# Recognition of an archaeal deaminase by a minibinder

The target is a deaminase from a Nanoarchaeota archaeon, and the sequence shown may be just one domain of the protein.

Target sequence: MTDEQLMEKAIEQAHKSNEPLKCGAVIAKNGDILAKAFNSQRDSNDATAHAEIKAIRGAAQLLGNKNLTDCVIYCTSEPRVMCLGAIAFADIRKIVIGSTLSEITSDDNHIDIDVDYFVSKLPRKIEVIKGFLKGECDKINKV

The binding site spans helices and strands. The strands supply Lys29 and the stretch from Asp32 to Ala37. The helices supply Lys9, Gln13 and Lys16, along with Lys54, Arg57, Gly58 and Gln61 to Leu63, which lead into a loop at Gly64.

The binder has 83 residues and meets the target through its second helix, its third helix and the loop between them.

Starting binder: GPLDKEAAKEYFKTPDGKNFRESIEIYLEYTDIDDKEFAKTVVRRGVEFAERKAKEKGKKISEKLKRGLSSFLEEKLEEKMSQ

All structures and binding outcomes here are computational predictions, not measurements. Each design alters the running best, initially the starting binder, and is compared with it.

## Design 1: Phe38His

The binder's Phe38, in the third helix, rests on target Ile33, Leu34 and Lys36. Replacing it with histidine is predicted to be helpful, and this design becomes the running best.

His38 still packs against Ile33 and Lys36 and now hydrogen-bonds to the backbone of target Leu34. A polar ring probably suits a strand whose backbone is available for bonding. Elsewhere, binder Val42 reaches target Leu62, while binder Arg45 loses its salt bridge to target Asp32.

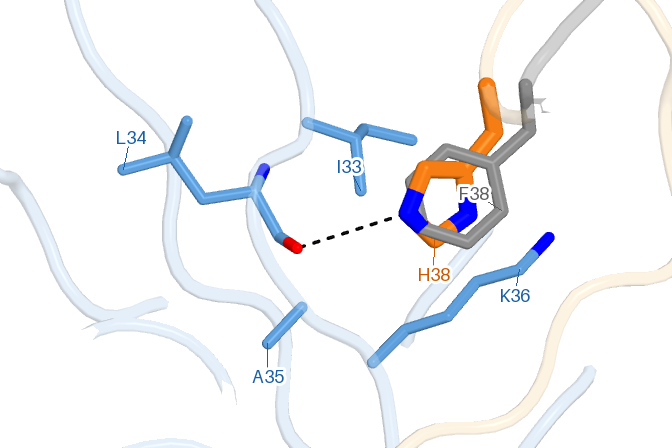
Phe38His beside target Ile33 to Lys36, with the old side chain in gray, the new one in orange and target residues in blue. Here and below, any dashes link polar atoms that lie close in one sampled model; the text counts only contacts that most of the models share.

## Design 2: Asp34Arg and Phe49His

In the binder's loop, Asp34 forms salt bridges with target Lys16 and Lys36, though it also lies near target Glu12. Phe49, in the third helix, touches target Gly64. Together the changes bring a predicted loss, and neither is kept.

His49 hydrogen-bonds to the target backbone at Gln61, Leu62 and Gly64, but Arg34 gives up the salt bridges and puts a positive charge near Lys16. The charge reversal is the likelier cause, although neither change is tested alone.

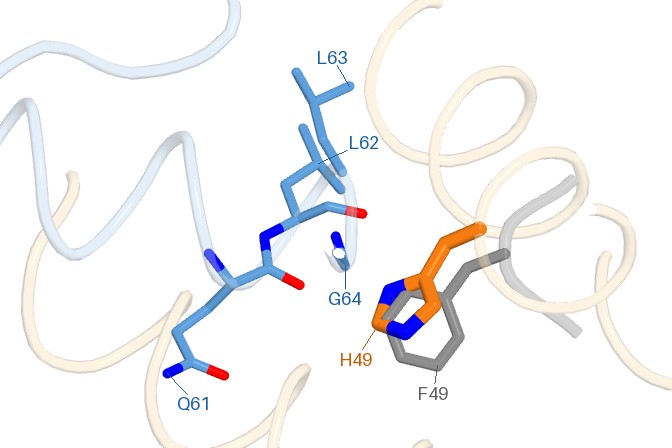
Phe49His with target Gln61, Leu62, Leu63 and Gly64.

## Design 3: Arg45Trp

Binder Arg45, in the third helix, lies across target Leu34 and Leu62, close to the like charge of target Lys29. Tryptophan here is predicted to be harmless, with no clear benefit, so arginine stays.

The indole ring removes the charge and covers Lys29, both leucines and target Leu63. The contacts do not explain why this broader packing brings no advantage.

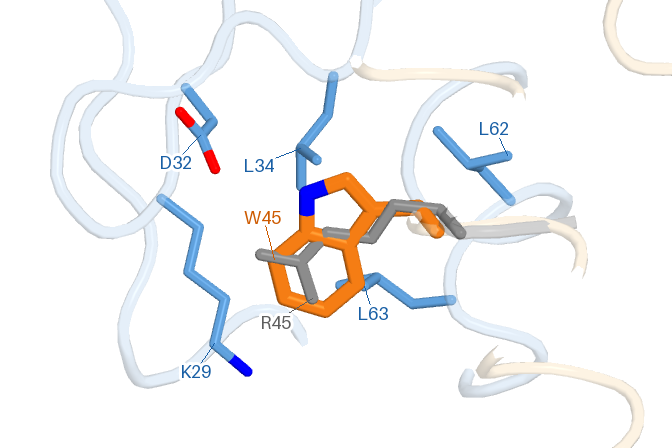
Arg45Trp with target Lys29, Asp32, Leu34, Leu62 and Leu63.

## Design 4: Tyr30Leu and Phe49Tyr

Binder Tyr30, in the second helix, packs against target Lys54 and Arg57, while binder Phe49 meets target Gly64. The pair yields a predicted gain, and both changes join His38 in the running best.

Leu30 keeps the same partners, whose long side chains offer hydrocarbon surface to a nonpolar neighbor. Tyr49 touches target Leu63 as well as Gly64, and binder Lys53 now hydrogen-bonds to the Gly64 backbone. A closer fit at this end of the site may account for the gain, but the credit cannot be divided between the changes.

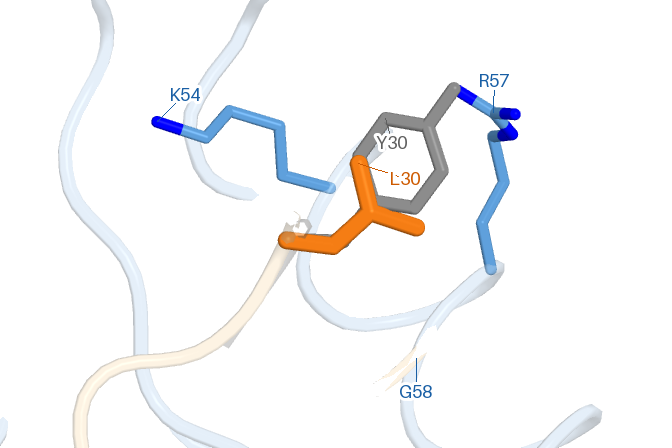
Tyr30Leu with target Lys54, Arg57 and Gly58.

## Design 5: Val42Ile

Val42, in the binder's third helix, packs against target Leu62. Enlarging it to isoleucine is predicted to be harmful, and valine is retained.

Ile42 touches the same leucine and finds no new partner. Its extra carbon may crowd a space that valine already fills, though the contacts show no clear cause.

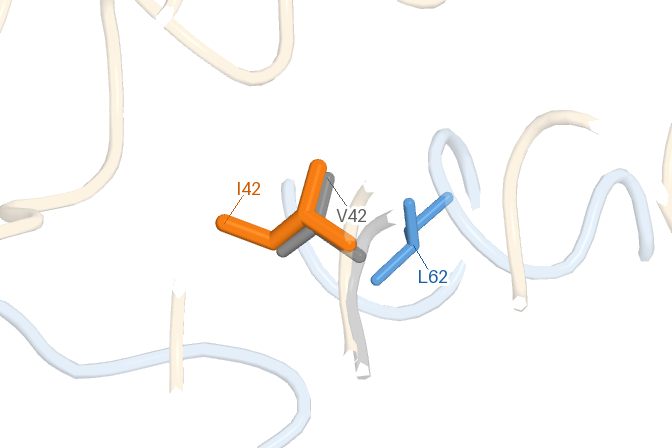
Val42Ile beside target Leu62.

## Design 6: His38Lys and Tyr49Leu

Binder His38 packs on target Ile33 and Lys36 and bonds to the Leu34 backbone. Binder Tyr49 covers target Leu63 and Gly64. A large predicted loss follows, and the running best stands.

Lys38 retains only the contact with Ile33, Leu49 scarcely reaches the target, and binder Val42 parts from target Leu62. The third helix thus seems to loosen at separate points, and either change could be responsible.

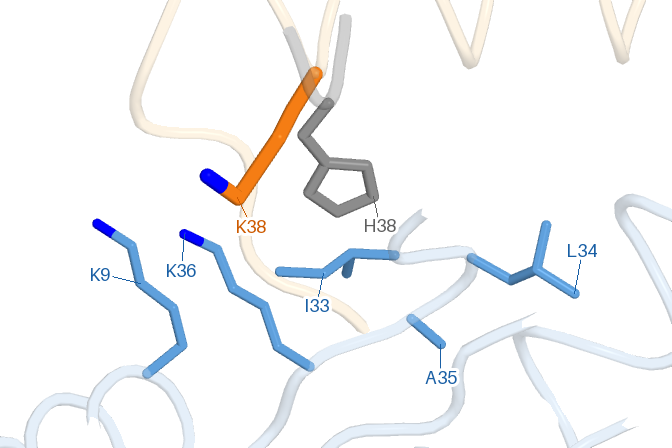
His38Lys with target Lys9 and Ile33 to Lys36.

## Design 7: Ser23Ile

Ser23, in the binder's second helix, touches target Gln61 and hydrogen-bonds to it. The change to isoleucine gives a predicted loss and is dropped.

Isoleucine has no hydroxyl and hardly meets Gln61. Hydrogen bonds from binder His38 and Lys53 to the target backbone also disappear, which suggests that the serine helps position the binder as a whole.

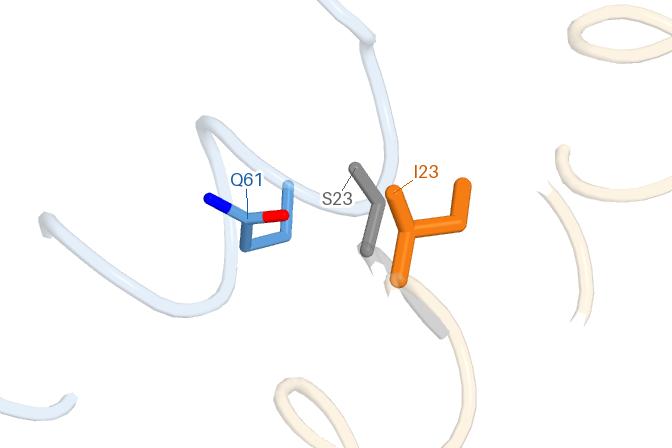
Ser23Ile beside target Gln61.

## Design 8: Thr31Lys and Asp34Ser

Both positions lie in the binder's loop, where Thr31 rests on target Ala35 and Asp34 pairs with target Lys16 and Lys36. The combination is predicted to be very harmful and is discarded.

The binder has no reliable modelled placement, so its new contacts cannot be described. Adding a positive charge and removing a negative one plausibly makes the loop a poor match for the target's lysines.

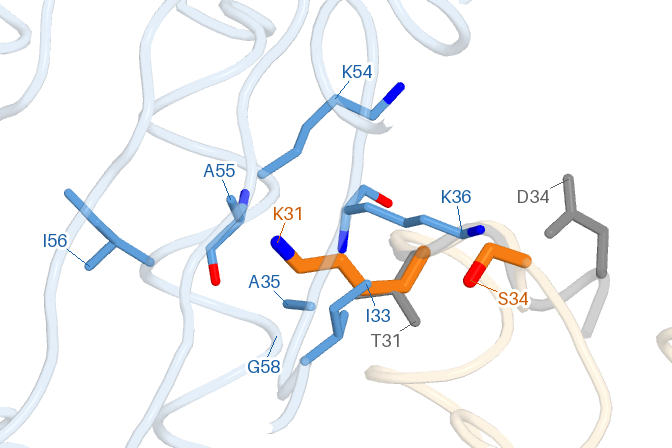
Thr31Lys and Asp34Ser laid onto the earlier design's pose, with target residues including Ala35, Lys36 and Lys54.

## Design 9: Ser23Ala and Lys53Asn

Binder Ser23 hydrogen-bonds to target Gln61, and Lys53, in the third helix, bonds to the backbone of target Gly64. Changing both produces a large predicted loss, so both original residues remain.

Ala23 only grazes Gln61, and the shorter Asn53 has no lasting contact with the target. Losing these polar links probably matters. The result agrees with Ser23Ile, although the share due to each change is unknown.

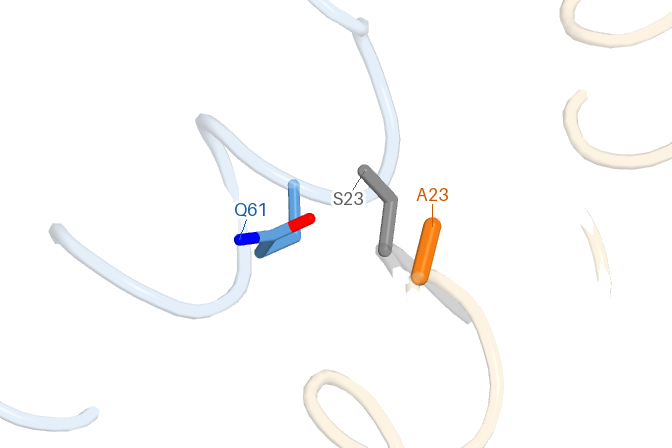
Ser23Ala beside target Gln61.

## Design 10: Asp32Asn

The binder's loop residue Asp32 forms a salt bridge with target Lys16, packs and hydrogen-bonds with target Gln13, and makes a backbone-to-backbone hydrogen bond with target Lys36. Its replacement by asparagine is predicted to be strongly harmful and is not adopted.

Of those contacts, only the backbone bond survives, and binder Lys53 also leaves target Gly64. Asparagine has nearly the shape of aspartate but no charge, so this single change points to the carboxylate as an anchor.

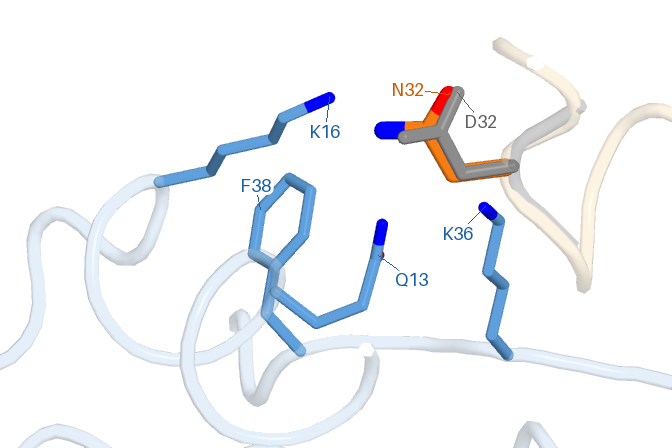
Asp32Asn with target Gln13, Lys16, Lys36 and Phe38.

## Design 11: Ile26Thr and Thr41Asn

Ile26, in the binder's second helix, packs against target Gln61. Thr41, in the third, sits almost out of reach of target Asp32, Ile33 and Leu34. The pair is predicted to be harmless but no improvement, leaving the running best unchanged.

Thr26 maintains the contact with Gln61, and Asn41 reaches target Asp32. Both changes may be nearly neutral, or their effects may cancel.

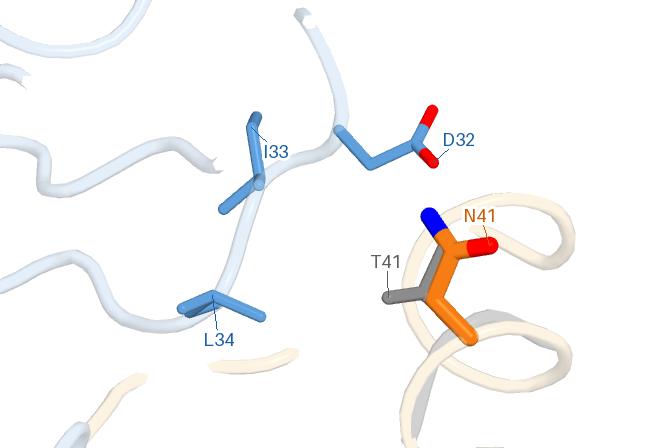
Thr41Asn with target Asp32, Ile33 and Leu34.

## Design 12: Thr41Trp

Binder Thr41 has only marginal contact with the target strand from Asp32 to Leu34. Tryptophan in its place causes a large predicted loss and is set aside.

Trp41 packs against target Asp32, as asparagine does, so the contacts alone do not explain the difference. A bulky, largely nonpolar ring may be too big here, or may shield the carboxylate from water.

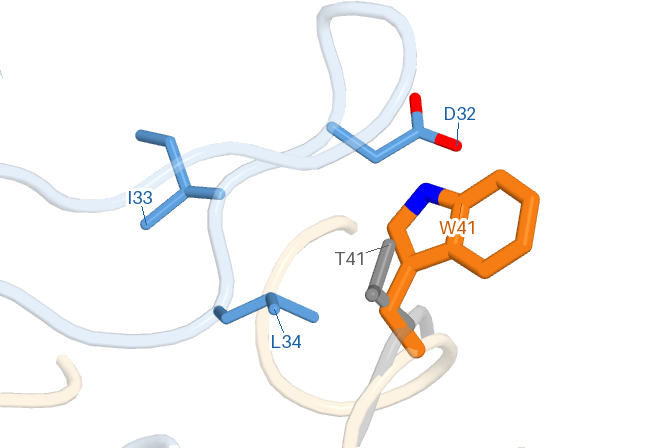
Thr41Trp with target Asp32, Ile33 and Leu34.

## Design 13: Ile24Met

Ile24, in the binder's second helix, only brushes target Leu62. Methionine makes essentially no predicted difference and is not carried forward.

The longer, flexible side chain does pack against Leu62. Binder Tyr27, Val42 and Arg45 already touch that leucine, so further cover may add little.

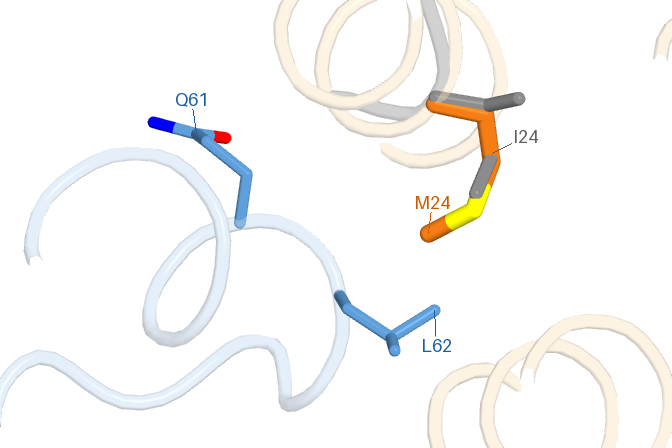
Ile24Met with target Gln61 and Leu62.

## Design 14: Leu30Arg and Asp35Gln

Binder Leu30 lies against target Lys54 and Arg57, and the loop residue Asp35 forms a salt bridge with target Lys36. The predicted loss from these changes is large, and neither is retained.

Arg30 hydrogen-bonds to target Gln61 and the Arg57 backbone, but brings positive charge to an already basic patch. Gln35 touches target Lys9 and forfeits the salt bridge, while binder His38 loses its bond to target Leu34. Poorer charge matching at either position could outweigh the new hydrogen bonds.

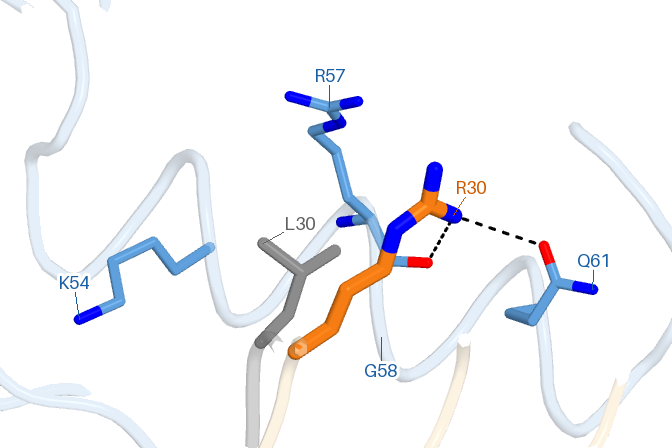
Leu30Arg with target Lys54, Arg57, Gly58 and Gln61.

## Design 15: Arg45His

Binder Arg45 packs on target Leu34 and Leu62, with its charge near target Lys29. Histidine is predicted to be harmless, without a gain, and the running best keeps arginine.

His45 holds both leucines and adds target Leu63. Taken with the tryptophan result, this suggests that the position tolerates rings of different sizes, but that removing the charge and extending the packing are not enough for a gain.

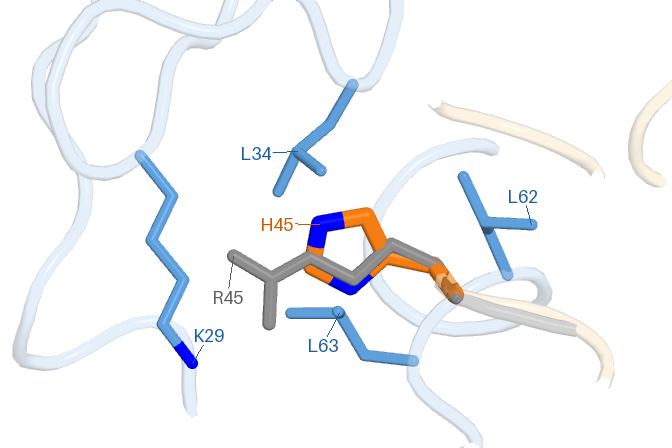
Arg45His with target Lys29, Leu34, Leu62 and Leu63.

## Design 16: Gly46Ser

Gly46, in the binder's third helix, makes only glancing contact with target Leu62. Serine here is predicted to be harmful, so glycine stays.

Ser46 engages Leu62 no better. Meanwhile, binder His38 loses its hydrogen bond to target Leu34, and binder Arg45 loses its packing on that residue. Even a small side chain may shift how the helix sits.

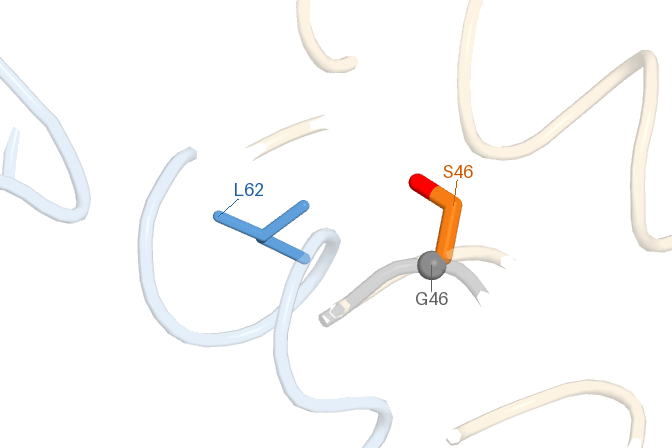
Gly46Ser beside target Leu62.

## Design 17: Thr41Asn and Arg45Tyr

Binder Thr41 lies just short of the target strand at Asp32 to Leu34. One helical turn away, Arg45 rests on target Leu34 and Leu62, near Lys29. The outcome is a predicted gain, and the design becomes the running best.

Asn41 packs against target Asp32 and hydrogen-bonds to the Ile33 backbone, a bond absent in design 11. Tyr45 spreads over target Lys29, Leu34, Leu62 and Leu63 and also hydrogen-bonds to target Asp32, which neither tryptophan nor histidine does. Combining packing with polar bonds probably helps, but tyrosine is never tested alone, so the gain belongs to the pair.

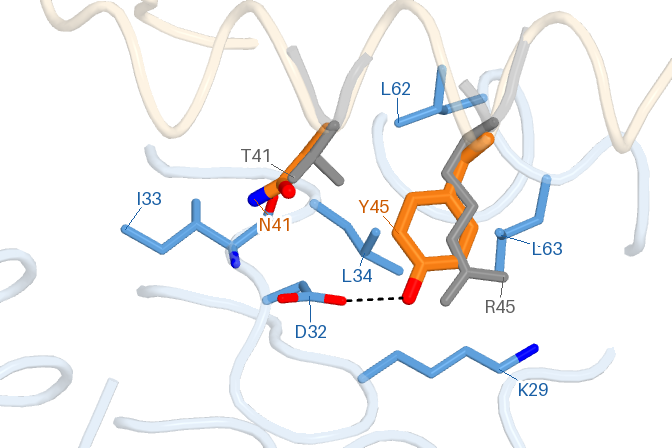
Arg45Tyr and Thr41Asn with target Lys29, Asp32 to Leu34, Leu62 and Leu63.

## What the target asks of a binder

Design 17 is the best overall, carrying Tyr30Leu, Phe38His, Thr41Asn, Arg45Tyr and Phe49Tyr. Its interface is modelled with confidence, and its predicted gain over the starting binder is large.

Final binder: GPLDKEAAKEYFKTPDGKNFRESIEIYLELTDIDDKEHAKNVVRYGVEYAERKAKEKGKKISEKLKRGLSSFLEEKLEEKMSQ

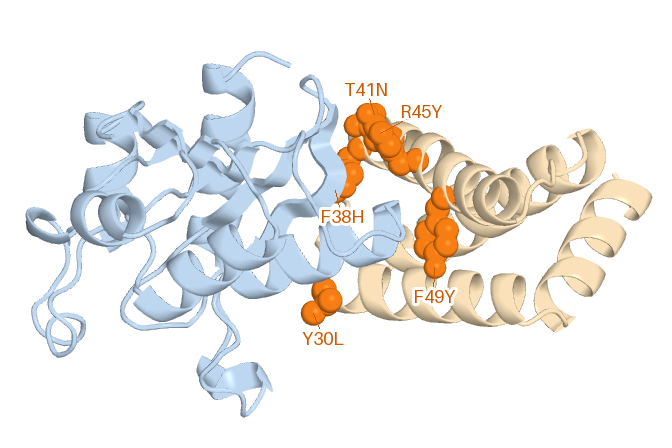
The whole final complex, with the target in pale blue, the binder in pale orange and the side chains that differ from the start as orange spheres.

The predictions favor an acidic binder loop, with Asp32, Asp34 and Asp35 facing the target's Lys9, Lys16 and Lys36. The evidence is clearest for binder Asp32, where even the matching amide brings a large predicted loss.

Along the target strand, they favor side chains that both pack and hydrogen-bond: the binder's His38, and Asn41 together with Tyr45. These complement binder Tyr27, which bonds to the target's Leu34 backbone, and Arg44, which pairs with target Asp32, although neither of those is varied.

Against the target helix and the loop after it, the preferred binder has a small hydrogen-bonding Ser23 at Gln61, a nonpolar Leu30 on Lys54 and Arg57, and an aromatic Tyr49 over Leu63 and Gly64. Its long Arg52 and Lys53 side chains reach the backbone there.

The predictions argue against removing the loop's negative charges, placing positive ones near the target's basic residues, putting tryptophan at binder position 41, or enlarging binder Val42 or Gly46. Extra packing on the target's leucines, by itself, brings no predicted gain.